The target is an aminotransferase class I/class II large domain-containing protein from Cyanophyceae.

Target sequence: MSQRVTIAVPDELFERLQPVKQHFNISAVCQEALEMAVITQELKIQATETTNLVERLRAEKTVLLHKVQQEGFELGIRSSSSLSYKDFRHFERVNPVAAHLDEDVLDHLWGFLDFKNYPQQARLHDPDFAHLLEVDSQSRIVFAQGWVDGVLSVWQTLKNQVDSDQ

Starting minibinder sequence: MEVLEIKLNKENLFMTVYVVRIKEDDGTEAAVFVFVNEDGKAKAYATTGKEVTAYKDGDDVIVAFESGDEVRIEQ

All structures and effects on binding described here are computed predictions, not laboratory measurements.

## Round 1: Phe33Trp

Phe33Trp, in the binder's third strand, is neither favored nor disfavored by the calculation. Phenylalanine rests against the target's helical residues Ile77, Ser153 and Val154. Tryptophan keeps these partners and reaches target Thr157, which binder Arg21 ceases to touch. This largely nonpolar patch appears to accept a bigger aromatic ring without rewarding it. The starting design remains the parent sequence.

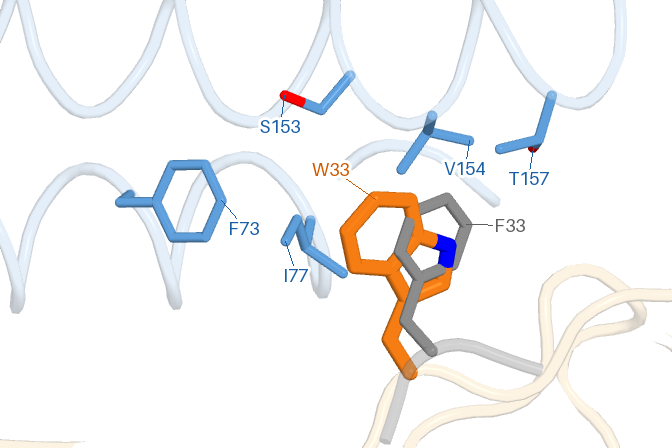
Phe33Trp, with the old side chain in gray, the new one in orange, and target Phe73, Ile77, Ser153, Val154 and Thr157 in blue. Each close-up shows one of several predicted models, with close polar atoms joined by dashes; the discussion ignores those that don't recur across predictions.

## Round 2: Lys43His and Tyr45Asp

The calculation disfavors Lys43His and Tyr45Asp, made together in the binder's fourth strand. In the parent sequence, Lys43 forms a salt bridge with target Glu74, while Tyr45 hydrogen-bonds to that glutamate and lies against it and target Arg78. The variant cannot be placed reliably on the target. Removing a positive charge and adding a negative one near Glu74 is a plausible cause, though neither substitution can be blamed alone. Both are dropped.

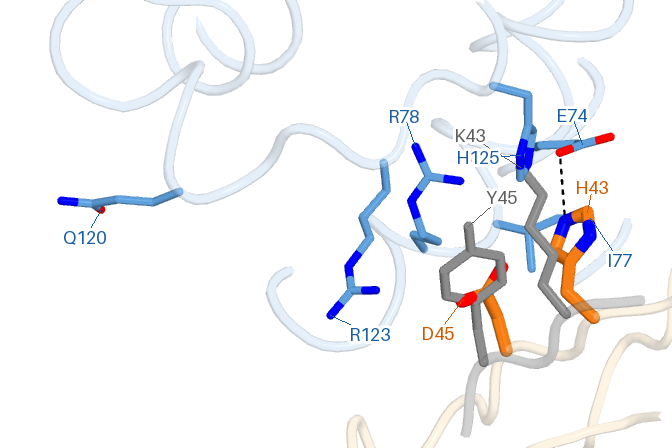
Lys43His and Tyr45Asp, shown with target residues including Glu74, Ile77, Arg78 and His125.

## Round 3: Arg21Tyr

Arg21Tyr, in the binder's second strand, leaves the prediction about level. Tyrosine leans on target Thr157 as arginine does. Binder Ala31 and Phe33 also come into contact with that threonine, while binder Thr47 parts from target Leu158. Either long side chain seems able to cover this spot, and the parent sequence keeps its arginine.

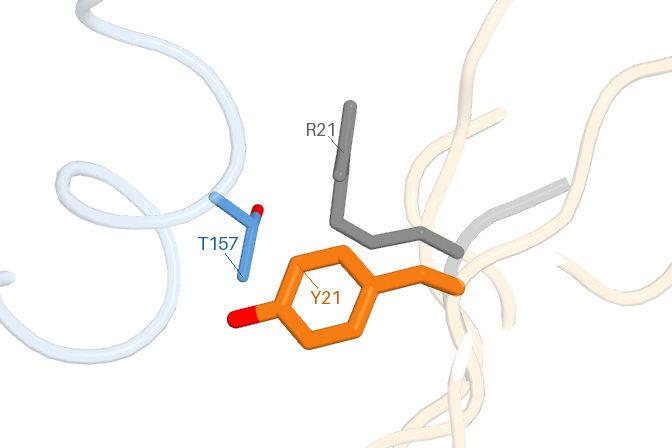
Arg21Tyr beside target Thr157.

## Round 4: Ala30Pro

The calculation is indifferent to Ala30Pro in the binder's third strand. Neither residue makes a consistent contact with the target, although binder Thr47 again loses touch with target Leu158. Proline often disturbs a strand because it lacks a backbone amide hydrogen, but it appears tolerated here. The substitution is not carried forward.

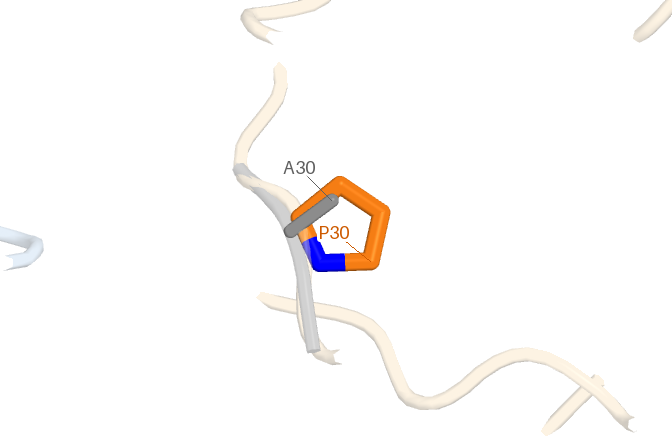
Ala30Pro, with no target residue near enough to be drawn.

## Round 5: Phe33Leu

Phe33Leu, in the binder's third strand, is strongly disfavored by the calculation. Where phenylalanine covers target Ile77, Ser153 and Val154, the leucine variant yields no dependable model of the complex. Leucine is hydrophobic too, but it is smaller and branched. Since tryptophan is tolerated, the likely requirement is a broad, flat ring that can span these residues. Phe33 stays.

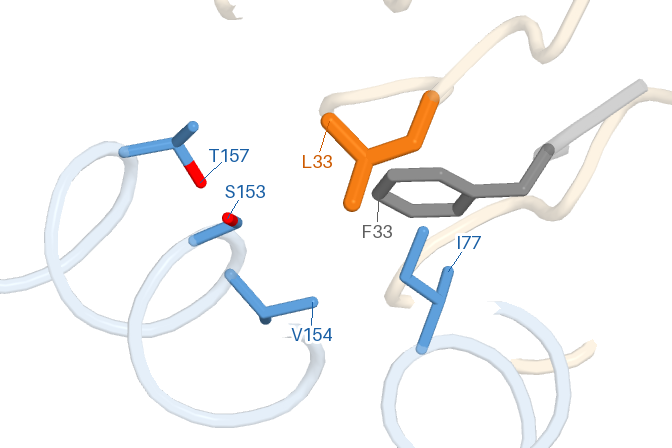
Phe33Leu with target Ile77, Ser153, Val154 and Thr157.

## Round 6: Phe14Lys and Tyr45Phe

Pairing Phe14Lys in a binder loop with Tyr45Phe in the fourth strand is heavily disfavored. In the parent sequence, Phe14 nestles against target Met36, Val63 and His66, and Tyr45 hydrogen-bonds to target Glu74. The variant's position on the target is too uncertain to read contacts from. It puts a charge on a partly nonpolar patch and also removes a hydroxyl, so either change could be responsible. Neither is kept.

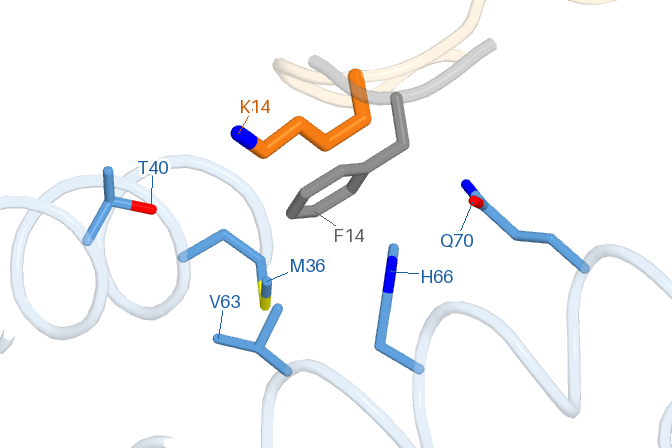
Phe14Lys with target Met36, Thr40, Val63, His66 and Gln70.

## Round 7: Asn12Leu and Phe33Gly

The calculation strongly disfavors Asn12Leu with Phe33Gly, in the binder's first and third strands. Asn12 only grazes target His66 and Gln70, whereas Phe33 sits against target Ile77, Ser153 and Val154. No convincing complex emerges for the variant. Given round 5, losing the entire Phe33 side chain may be enough to explain this, but the effect of Leu12 remains unknown. The parent sequence is unchanged.

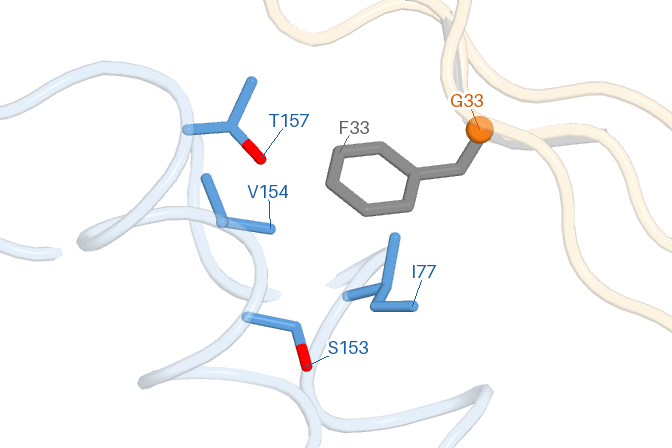
Phe33Gly, with the variant overlaid on the earlier design's pose beside target Ile77, Ser153, Val154 and Thr157.

## Round 8: Asn12Tyr

Asn12Tyr, in the binder's first strand, is favored by the calculation and enters the parent sequence. Asparagine merely brushes target His66 and Gln70, but tyrosine lies against Gln69, Gln70 and Phe73 on the target helix. The adjoining binder loop gains contacts too: Leu13 meets target His66, and the Phe14 backbone hydrogen-bonds to target Gln70.

In exchange, binder Phe35 leaves target Phe73, binder Thr47 leaves target Leu158, and binder Lys43 comes near the like charge of target Arg78. The larger ring probably outweighs these costs by filling an underused space and helping to seat the loop.

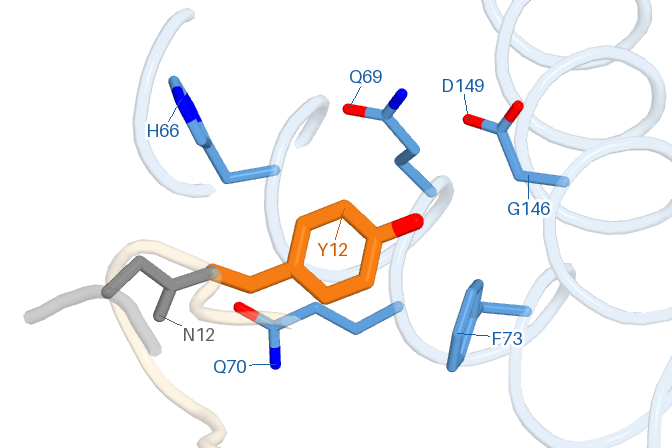
Asn12Tyr among target residues including His66, Gln69, Gln70 and Phe73.

## Round 9: Leu13Pro and Phe14Tyr

The calculation favors the binder loop substitutions Leu13Pro and Phe14Tyr, and both are carried forward. Proline retains leucine's contact with target His66. Tyrosine, like the phenylalanine it replaces, rests on target Val63, His66, Lys67 and Gln70 and keeps the backbone hydrogen bond to Gln70. Farther away, binder Tyr45 gains a hydrogen bond to target Ser81.

The unchanged loop contacts do not explain the gain. Proline may stiffen the loop, or the tyrosine hydroxyl may suit the polar surroundings, but this round cannot separate the two.

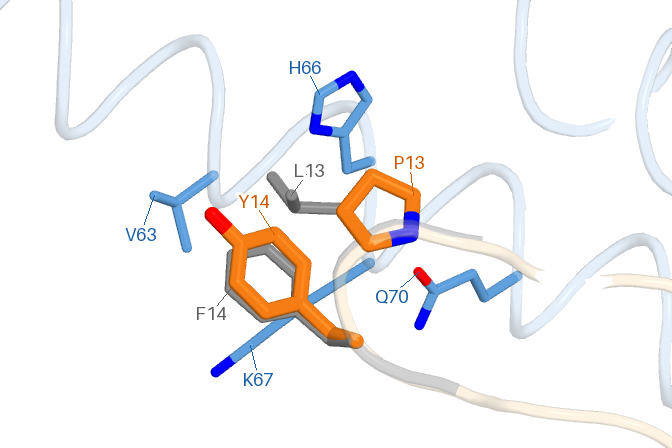
Leu13Pro and Phe14Tyr with target Val63, His66, Lys67 and Gln70.

## Round 10: Tyr14Lys and Ala31Arg

Tyr14Lys in the binder loop, combined with Ala31Arg in the third strand, is disfavored by a wide margin. Tyr14 covers target Val63, His66, Lys67 and Gln70, while Ala31 scarcely reaches target Thr157 and Leu158. The variant has no trustworthy placement. Lysine removes the ring and may repel target Lys67, and arginine may crowd the space around alanine, so the cause is unresolved. Both are discarded.

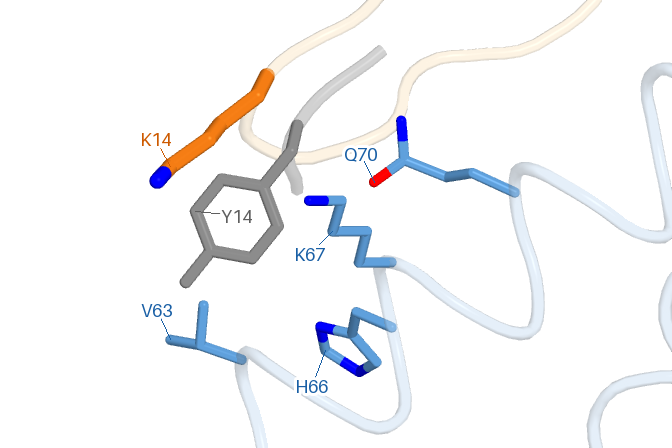
Tyr14Lys alongside target Val63, His66, Lys67 and Gln70.

## Round 11: Tyr14Arg

On its own, Tyr14Arg in the binder loop is strongly disfavored by the calculation. Of tyrosine's contacts with target Val63, His66, Lys67 and Gln70, only a faint touch on Val63 survives. The backbone hydrogen bond to Gln70 goes, as does the bond from binder Tyr45 to target Ser81.

A new salt bridge from binder Lys10 to target Asp149 and renewed contact between binder Phe35 and target Phe73 do not compensate. A flexible, charged chain seems a poor substitute for the ring, and Tyr14 is retained.

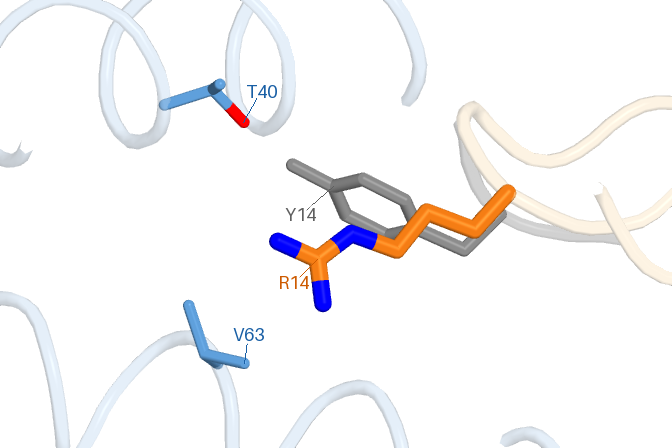
Tyr14Arg, with the old binder overlaid on the new pose near target Thr40 and Val63.

## Round 12: Tyr12Ile and Phe33Thr

The calculation heavily disfavors Tyr12Ile with Phe33Thr, in the binder's first and third strands. Short, branched side chains replace the ring on target Gln69, Gln70 and Phe73 and the ring on target Ile77, Ser153 and Val154. The model can no longer position the binder with confidence. This fits an aromatic preference at both sites without showing how much each contributes. The parent sequence stands.

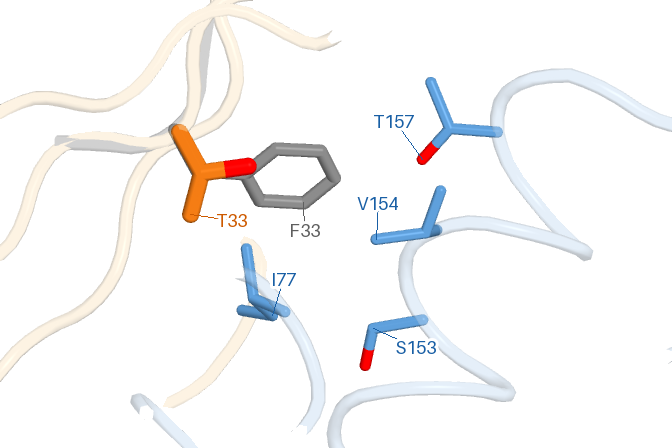
Phe33Thr, with the variant superimposed on the earlier design's pose next to target Ile77, Ser153, Val154 and Thr157.

## Round 13: Glu29Val

Glu29Val, in the binder's third strand, makes little difference to the calculation. Both side chains touch target Gln161, and no other contact changes. Because an acidic residue and a small hydrophobic one fare alike, this contact probably depends little on charge. Glu29 remains in the parent sequence.

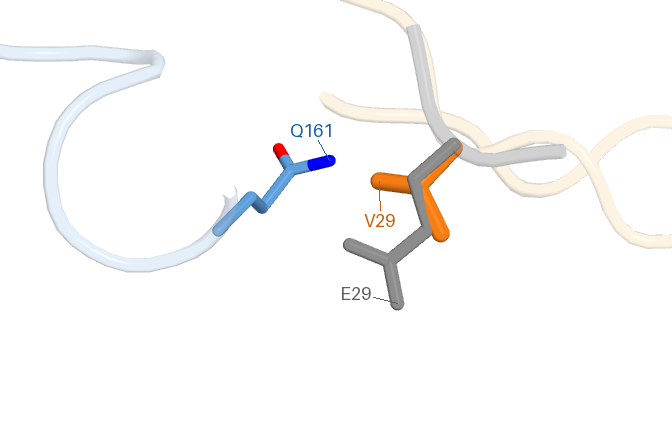
Glu29Val next to target Gln161.

## Round 14: Tyr12Asn

Tyr12Asn, which restores the starting residue in the binder's first strand, is sharply disfavored. Asparagine hydrogen-bonds to target Gln70 but gives up the ring's packing on target Gln69, Gln70 and Phe73. The binder loop also suffers: Pro13 loses target His66, and Tyr14 loses target Lys67 and its backbone hydrogen bond to Gln70.

Binder Lys10, Phe35 and Lys43 gain contacts with target Asp149, Phe73 and Glu74, respectively, without making up the loss. Read with round 8, this suggests that Tyr12 helps hold the neighboring loop on the helix. The tyrosine is kept.

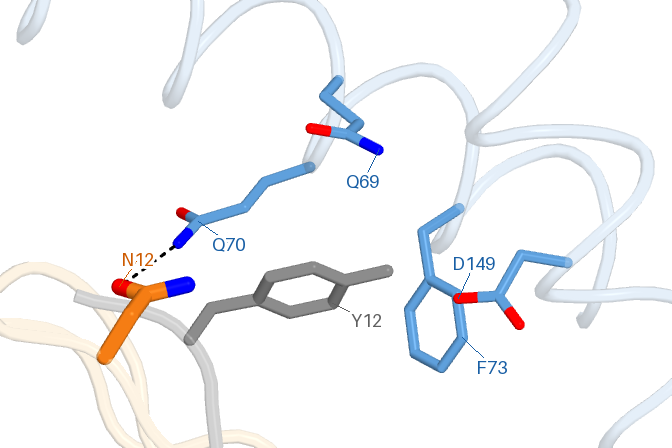
Tyr12Asn with target Gln69, Gln70, Phe73 and Asp149.

## Round 15: Tyr14Asn

The binder loop substitution Tyr14Asn is strongly disfavored by the calculation. Asparagine makes a hydrogen bond to target Gln70, but the packing across target Val63, His66, Lys67 and Gln70 disappears, along with the bond from binder Tyr45 to target Ser81. Asparagine is neutral, so positive charge cannot be the whole explanation for the setbacks at this position. Loss of the aromatic surface is the likelier common cause. The parent sequence keeps Tyr14.

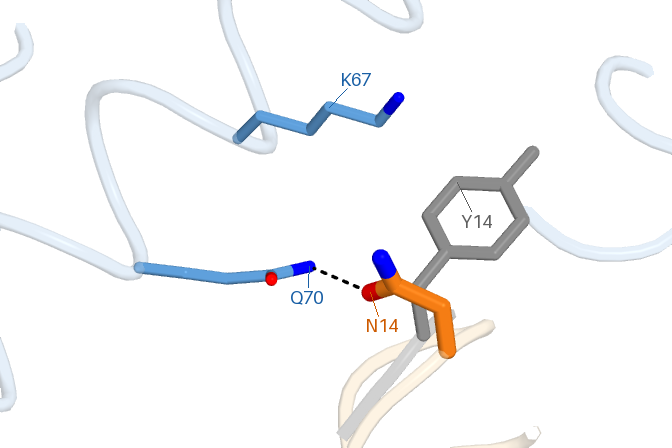
Tyr14Asn, with the old binder superimposed on the new pose beside target Lys67 and Gln70.

## Round 16: Lys43Arg

Lys43Arg, in the binder's fourth strand, is favored by the calculation and is adopted. Arginine preserves the salt bridge to target Glu74 and adds packing against that residue and His125, in a target loop. The like charge of target Arg78 remains close. Arginine's longer reach and flat guanidinium group probably supply extra contact surface while maintaining the charge pairing.

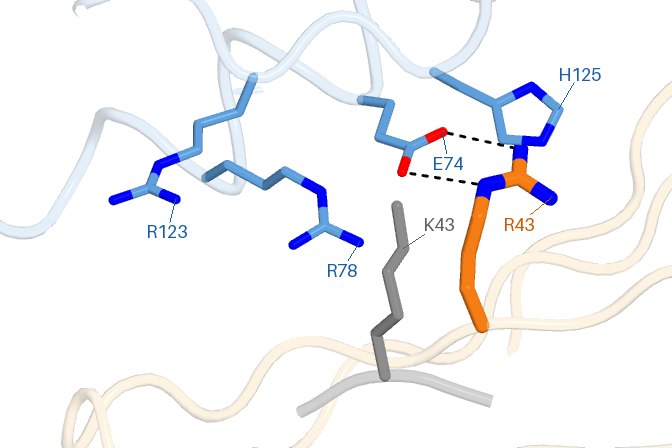
Lys43Arg with target Glu74, Arg78, Arg123 and His125.

## The resulting design

The best design carries Asn12Tyr, Leu13Pro, Phe14Tyr and Lys43Arg. The calculation favors it by a large margin over the start and predicts its interface with confidence.

Final sequence: MEVLEIKLNKEYPYMTVYVVRIKEDDGTEAAVFVFVNEDGKARAYATTGKEVTAYKDGDDVIVAFESGDEVRIEQ

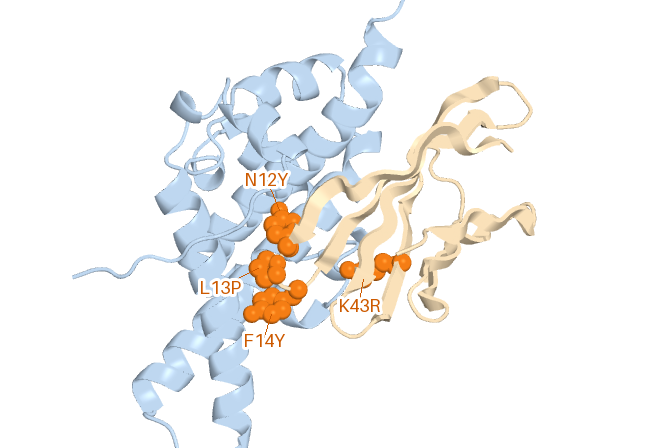
The whole final complex, with the target in pale blue, the binder in pale orange, and side chains that differ from the start as orange spheres.

Against this target, the predictions favor aromatic side chains laid along its helices. Binder position 12 does best with tyrosine against target Gln69, Gln70 and Phe73. Position 14 suits tyrosine or phenylalanine over target Val63, His66 and Lys67, with a backbone hydrogen bond to Gln70. Proline between them is favored in combination with Tyr14. Position 33 calls for phenylalanine or tryptophan on target Ile77, Ser153 and Val154.

On the binder's fourth strand, the predictions prefer arginine to lysine at position 43, paired with target Glu74. Binder Tyr45 lies on target Ile77 and Arg78 and hydrogen-bonds to Ser81 and the Arg78 backbone, so it looks worth keeping, although it is never substituted alone. Binder positions 21, 29 and 30 tolerate the replacements tried.

The calculation argues against trading the rings at binder positions 12, 14 and 33 for smaller or charged side chains. Neither a hydrogen bond from asparagine at 12 or 14 nor the hydrophobicity of leucine at 33 is predicted to replace an aromatic ring.